Side-chain changes in a minibinder against a DUF1579 protein

The target was a DUF1579 domain-containing protein from Flavobacteriales: MKKLFLFLFTAILTVTSSFGNNLSDDFEKLKSLEGKWQGTLERTDGTSDNLVLNYSLTSNGSALLEESDTGGVEMLTIFNYQNEELLSTHYCALQNKPVSVLKSNTNGEYVFITDSERSGLSKDKEAFVTSWKINLIPEDSNKIQYQYTVTGPEGVVFVAKAVLTKA

The starting design was a 76-residue minibinder: GREEELEEELYEFLRGIVERHPSLFPGVDDEELEEFLESEGRRLLLRMFERLVENGVDSSFLIPWFRYLYRFARRQ

Backbone model:
């Protein structure tokens, strides 16, 4: 029994480490977003807007810049890899700057969660983006799913979702 | 000047939102909207609105932020 548990535990850890533990590769794959994307952003409050994203590489390829236009309101997001972290830094129309960390990449679905303490933000006091999801769709490289959640002192303000098509 | 003109335009824009979306803004009348525009939340909306005017875009982007800031101002 002990040898069987040790073998299964070791095998599970080895497989996990072999298949999913290179955030540098996650960042390199994320660079495939480069270019222009467009679609309709729909929110859980029933509102919607035209969304345009433009991704470009900057800083000699060490940063991926997202320029967004949501119904005429412009925002920036910067993705980078450093020190074994893949970060997303968002410059919000609320005039705050949530910093998020990649928590998972499962079959091309990237999930970033905002680190409130690193951002100097508190859900008890203000609203900010608390999570992002970007799903690279394996069966159609010209489509992605794009989602973010805004949370504030009374809970979720809205979830915003779009299916975006490469222009 | 220009800021006062934008504030008047924002008022009319927000009033239009309330009229078109009564289920999102139950019981909001002109007096309550004027009280909101005297609150701290107007500055953020005014800046977002200024960008919409500059770009000539009719955007529902303001609706969720208006709801949030309006409700937050009432709790303060």
């Amino acid at each position: 029994m002990k040898k069987l548990f040790l073998f299964l535990f070791t095998a599970i850890l080895t497989v996990t480490s072999s298949f999913g533990n290179n955030l540098s590769d996650d960042f390199e794959k994320l660079k495939s977003l480069e270019g222009k994307w467009q679609g309709t952003l729909e929110r859980t409050d029933g509102t919607s807007d035209n969304l345009v994203l433009n991704y470009s590489l900057t800083s000699n390829g060490s940063a991926l810049l997202e320029e967004s236009d949501t119904g005429g309101v412009e925002m920036l997001t910067i993705f980078n890899y450093q020190n074994e972290e893949l970060l997303s830094t968002h410059y919000c129309a609320l005039q705050n700057k949530p910093v998020s960390v990649l928590k998972s990449n499962t079959n091309g679905e990237y999930v970033f969660i905002t680190d409130s303490e690193r951002s100097g933000l508190s859900k008890d006091k203000e609203a900010f983006v608390t999570s992002w999801k970007i799903n690279l769709i394996p069966e159609d490289s010209n489509k992605i799913q794009y989602q973010y959640t805004v949370t504030g002192p009374e809970g979720v303000v809205f979830v915003a979702k779009a299916v975006l098509t490469k222009a | 000047g220009r800021e006062e003109e934008l504030e008047e335009e924002l008022y009319e824009f927000l009033r239009g939102i309330v009229e078109r979306h009564p289920s999102l803004f139950p019981g909001v009348d002109d007096e309550e909207l004027e009280e909101f525009l005297e609150s701290e939340g107007r500055r953020l909306l005014l800046r977002m609105f200024e960008r919409l005017v500059e770009n000539g875009v009719d955007s529902s982007f303001l609706i969720p932020w208006f709801r949030y800031l309006y409700r937050f101002a009432r709790r303060q």

The site spanned target strands and loops, with nonpolar residues (Val73, Met75, Leu94, Val150, Phe158) and acidic ones (Asp45, Asp49, Asp69, Glu74, Glu154). The binder met it with helices 3 and 4 and the loop between them. All structures and binding outcomes here were computed, not measured. Each mutant was made from, and compared with, the best design so far, called the working design.

The first mutant combined L24K and R51S, and its predicted binding outcome was a loss. Binder Leu24, in a loop, had made no steady contact, while Arg51 on helix 3 had formed a salt bridge with target Glu74. The mutant could not be placed reliably on the target, and neither change could be blamed alone.

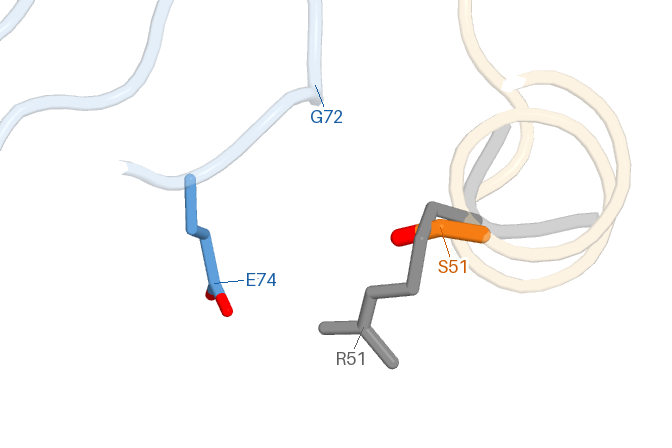
R51S laid onto the earlier pose near target Gly72 and Glu74, with the old side chain gray, the new one orange and target residues blue. Dashes in these pictures mark polar contacts in a single prediction; the discussion ignores those that don't recur across predictions.

P64V, on helix 4, was predicted to destabilize the complex. The proline had rested against target Arg43 and Phe158, and with valine the binding mode became uncertain. The compact ring may have fitted there better than a branched side chain.

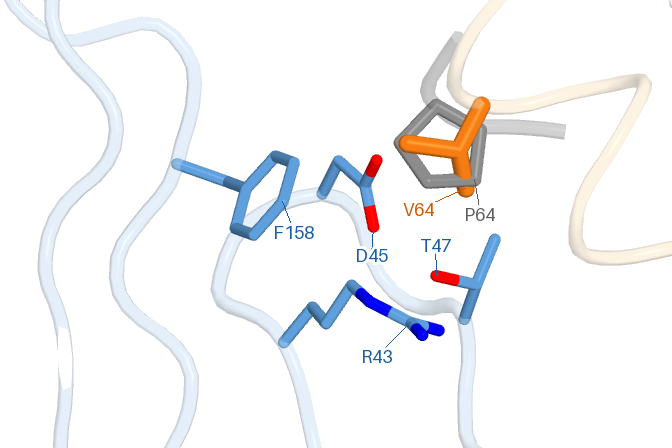
P64V with target Arg43, Asp45, Thr47 and Phe158.

S59A's neighbour in sequence aside, the next mutant paired S59Q with W65A and appeared detrimental to modelled binding. Binder Ser59, in the connecting loop, had hydrogen-bonded to target Asp49 and the Gly71 backbone, while Trp65 on helix 4 had covered target Leu94, Val150 and Phe158. No dependable complex emerged. Losing the large ring was a plausible cost, though the two effects were not separated.

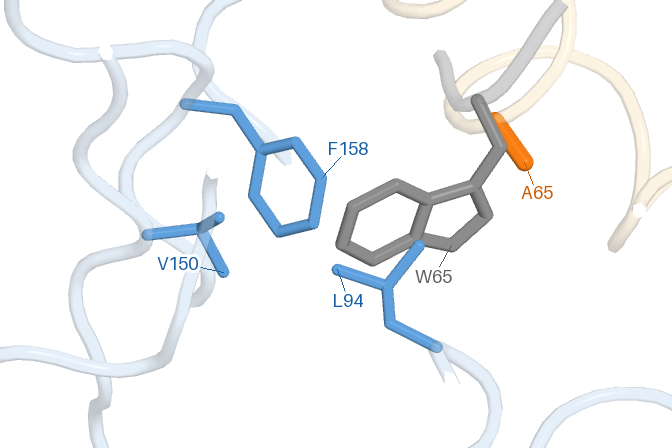
W65A laid onto the earlier pose, with target Leu94, Val150 and Phe158.

With N55K in place, predicted binding was stronger than for the working design. Asn55 on helix 3 had hydrogen-bonded to the backbone of target Gly72. Lysine kept that bond and added salt bridges to target Asp69 and Glu74. Its long, positive side chain probably suited this acidic pair, outweighing lost contacts from binder Arg43 to target Gln95 and binder Val57 to target Gly72. N55K was carried forward.

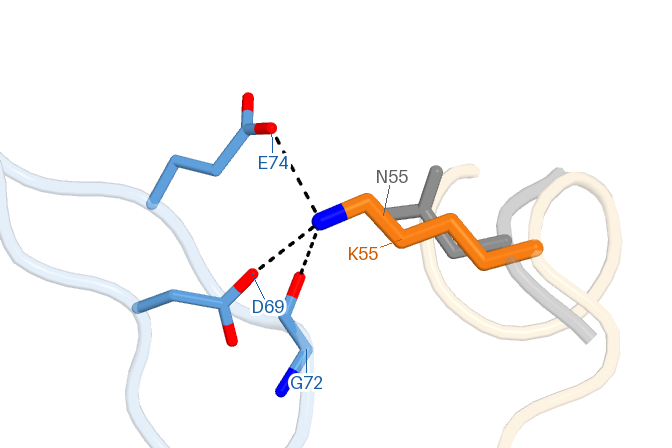
N55K with target Asp69, Gly72 and Glu74.

For predicted binding, H21Y was strongly detrimental. His21 lay in a binder loop without steady target contact, and the mutant had no reliable placement, so the contacts did not explain the result.

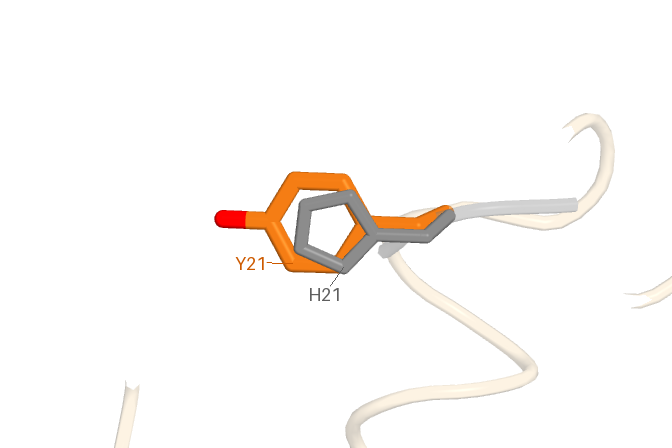
H21Y laid onto the earlier pose, with no target residue close enough to draw.

Introduced together, E32A and R51N gave a much improved computed affinity. Position 32, on helix 2, made no steady contact before or after. Asn51 gave up the arginine's salt bridge to target Glu74. Elsewhere, binder Leu52 gained contact with target Val73, and binder Ser59 lost its bond to target Asp49. With binder Lys55 now pairing with Glu74, the arginine may have become redundant, but the contacts did not explain so large a gain. Both changes were kept, with neither earning sole credit.

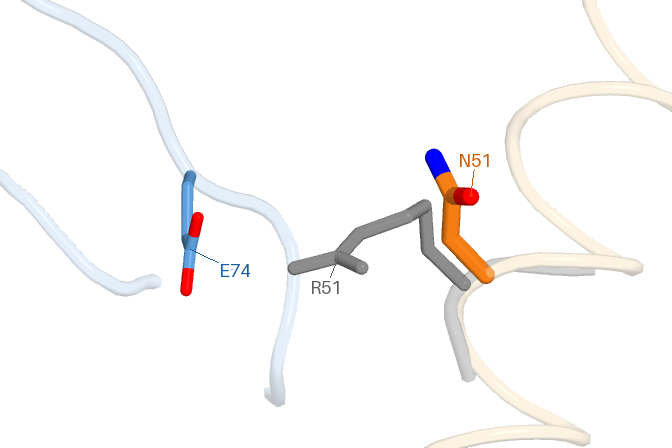
R51N with target Glu74.

The predicted outcome for L44I, on helix 3, was a wash. Leucine had touched target Leu94 and Gln95, whereas isoleucine touched only Gln95. An equally large nonpolar side chain seemed tolerable, but the working design kept leucine.

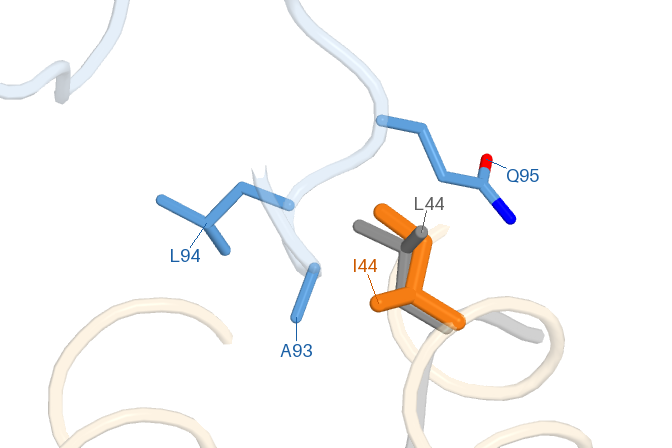
L44I with target Ala93, Leu94 and Gln95.

I63Y, on helix 4, greatly destabilized the modelled complex. Both side chains lay against target Thr47. Binder Ser59 and Ser60 regained hydrogen bonds, but binder Phe61 lost contact with target Arg43. The aromatic ring may have been too bulky, shifting the helix against the target strand.

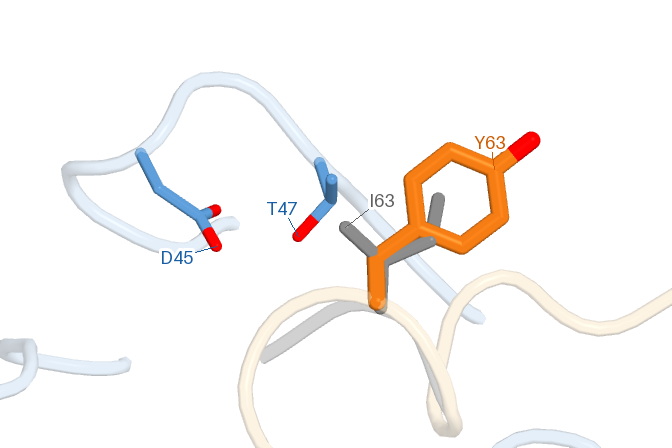
I63Y with target Asp45 and Thr47.

L24R with S60H appeared highly detrimental in the prediction. Binder Leu24 had only grazed target Asp45, whereas arginine hydrogen-bonded to its backbone. His60 on helix 4 kept the serine's backbone bond to target Asp49 and added a bond to the target Ser48 backbone. These added bonds offered no explanation for the decline.

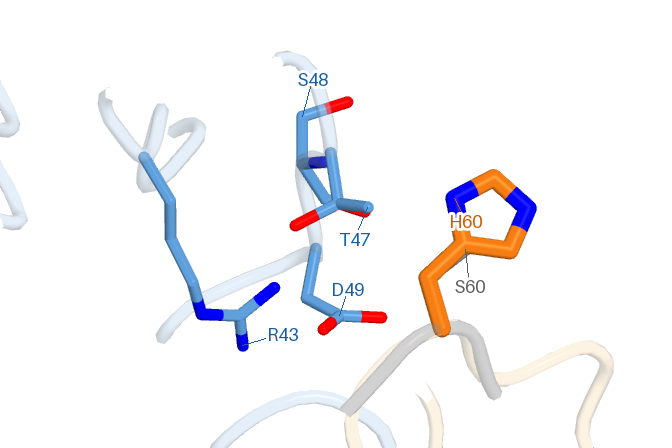
S60H with target Arg43, Thr47, Ser48 and Asp49.

With L24R alone, binding was predicted to be far weaker than for the working design. Arginine again bonded to the target Asp45 backbone, while binder Phe61 exchanged contact with target Arg43 for Ala93. This change was thus harmful by itself, leaving the effect of S60H unresolved. A long, charged side chain may have disturbed the loop, which would also fit the earlier mutant containing L24K.

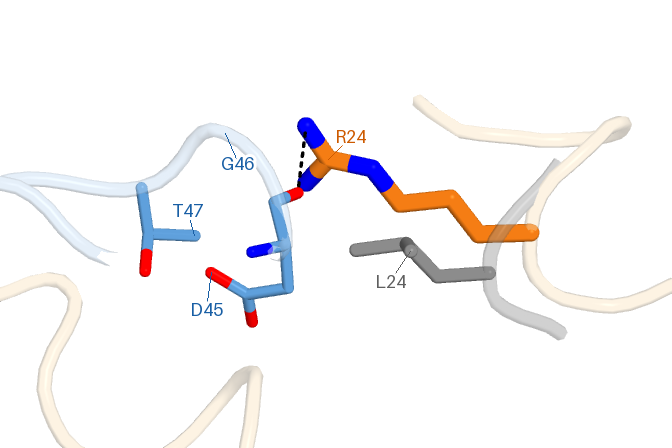
L24R with target Asp45, Gly46 and Thr47.

For modelled binding, I63V was beneficial. Valine touched target Thr47 just as isoleucine had, so the contacts showed no cause. Being one carbon smaller but still branched and nonpolar, it perhaps let helix 4 sit more comfortably. I63V joined the working design.

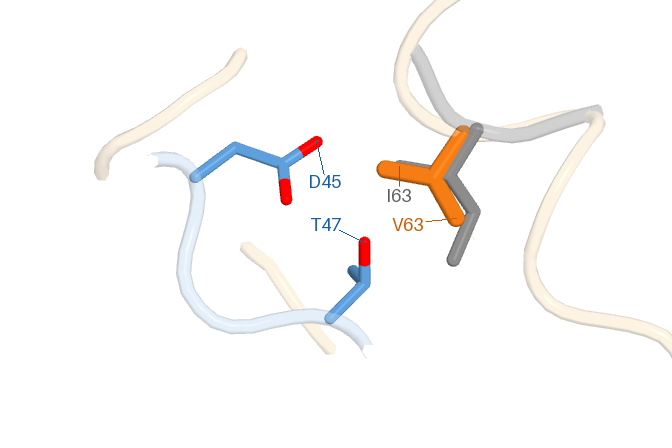
I63V with target Asp45 and Thr47.

Introducing V57I and W65Y severely compromised the expected affinity. In the binder's connecting loop, Val57 had only brushed target Gly71 and Gly72, and isoleucine settled against Gly72. Binder Tyr65 retained target Leu94 and Phe158 but lost Val150. Binder Phe61 also lost target Arg43, and binder Arg75 lost target Pro153. As with W65A, poorer coverage of the nonpolar patch was a possible cause, but a second change again clouded the reading.

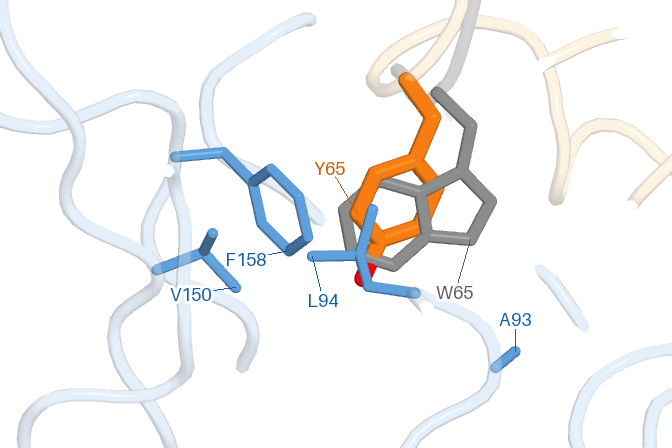
W65Y with target Ala93, Leu94, Val150 and Phe158.

The computed outcome for L44V with R75Y was a loss. Binder Val44 still reached target Leu94 but no longer Gln95. On helix 4, Arg75 had lain against target Pro153 and Glu154, and tyrosine kept only Glu154. Either the reduced packing or the removal of positive charge beside an acid could have mattered.

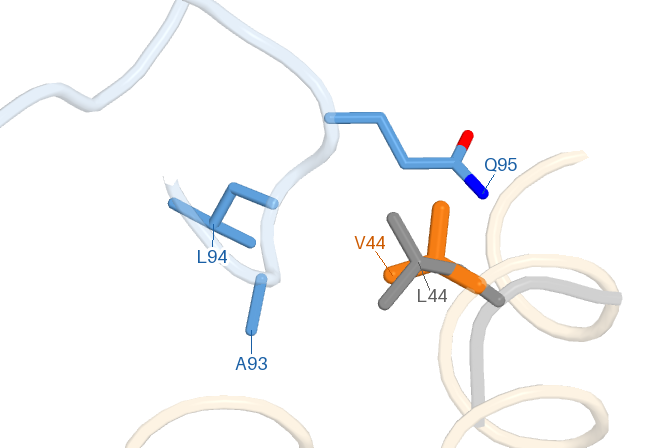
L44V with target Ala93, Leu94 and Gln95.

V63T was predicted to destabilize the complex severely. Threonine still met target Thr47, but despite some gains elsewhere, binder Phe61, Tyr68 and Arg75 lost target Arg43, Leu94 and Pro153, respectively. Threonine resembles valine with a hydroxyl replacing one methyl, so this position seemed to need nonpolar character as well as small size.

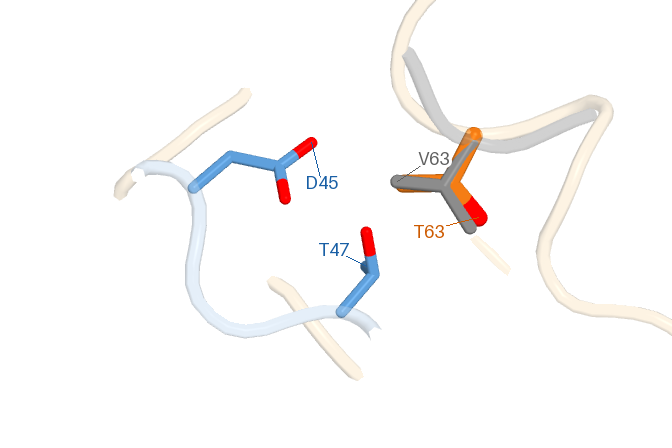
V63T with target Asp45 and Thr47.

S59A appeared very detrimental to computed binding. Alanine stayed against target Gly71 but could not make the serine's hydrogen bond to its backbone. Binder Tyr68 and Arg75 also lost target Leu94 and Pro153, suggesting that the hydroxyl had helped position the following helix.

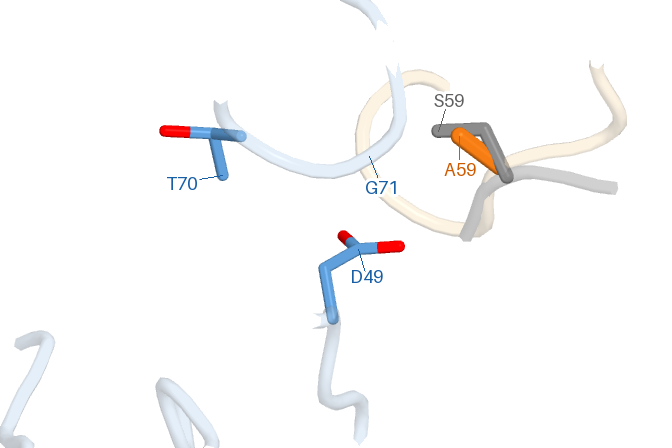
S59A with target Asp49, Thr70 and Gly71.

With L52D in place, predicted binding was far weaker. Leu52 on helix 3 had leaned on target Gly72, and the mutant found no convincing position on the target. Aspartate probably sacrificed nonpolar packing while bringing negative charge toward target Asp69 and Glu74.

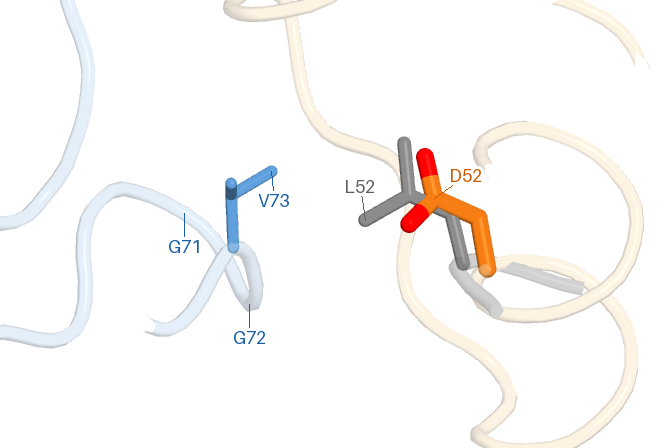
L52D with target Gly71, Gly72 and Val73.

The best design overall carried E32A, R51N, N55K and I63V, and was predicted to bind far better than the start, with a confidently modelled interface: GREEELEEELYEFLRGIVERHPSLFPGVDDEALEEFLESEGRRLLLRMFENLVEKGVDSSFLVPWFRYLYRFARRQ

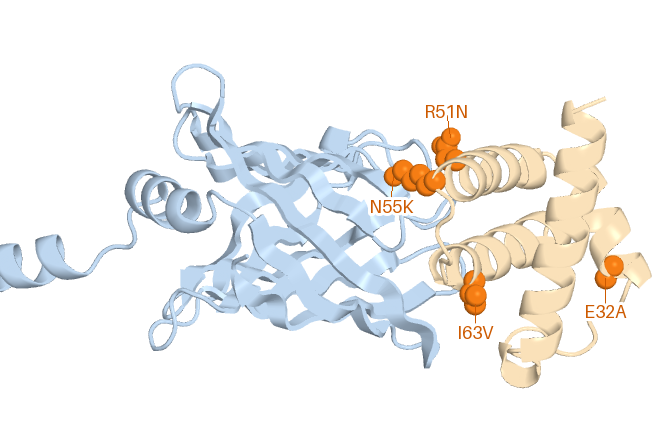
The final complex, with the target pale blue, the binder pale orange and side chains that differ from the start as orange spheres.

The predictions favored a nonpolar core with well-placed polar contacts around it. Binder Phe61 lay against target Arg43, Thr70, Val73 and Met75, while binder Pro64, Trp65 and Tyr68 covered the patch around target Leu94 and Phe158. On helix 3, Leu44, Met48 and Leu52 supplied further packing. Around this core, the predictions favored lysine at binder position 55 for target Asp69 and Glu74, serine at 59 for the target Gly71 backbone, and small, nonpolar valine at 63 against target Thr47. Binder Arg71 and Arg75 met target Glu154, although Arg71, like Met48, Phe61 and Tyr68, was never varied.

The predictions disfavored a bulky or polar residue at binder position 63, aspartate at 52, alanine at 59, valine at 64, arginine at 24 and tyrosine at 21. Shrinking Trp65 also looked unfavorable, though only in paired changes. Extra hydrogen bonds alone were no guarantee of better predicted binding.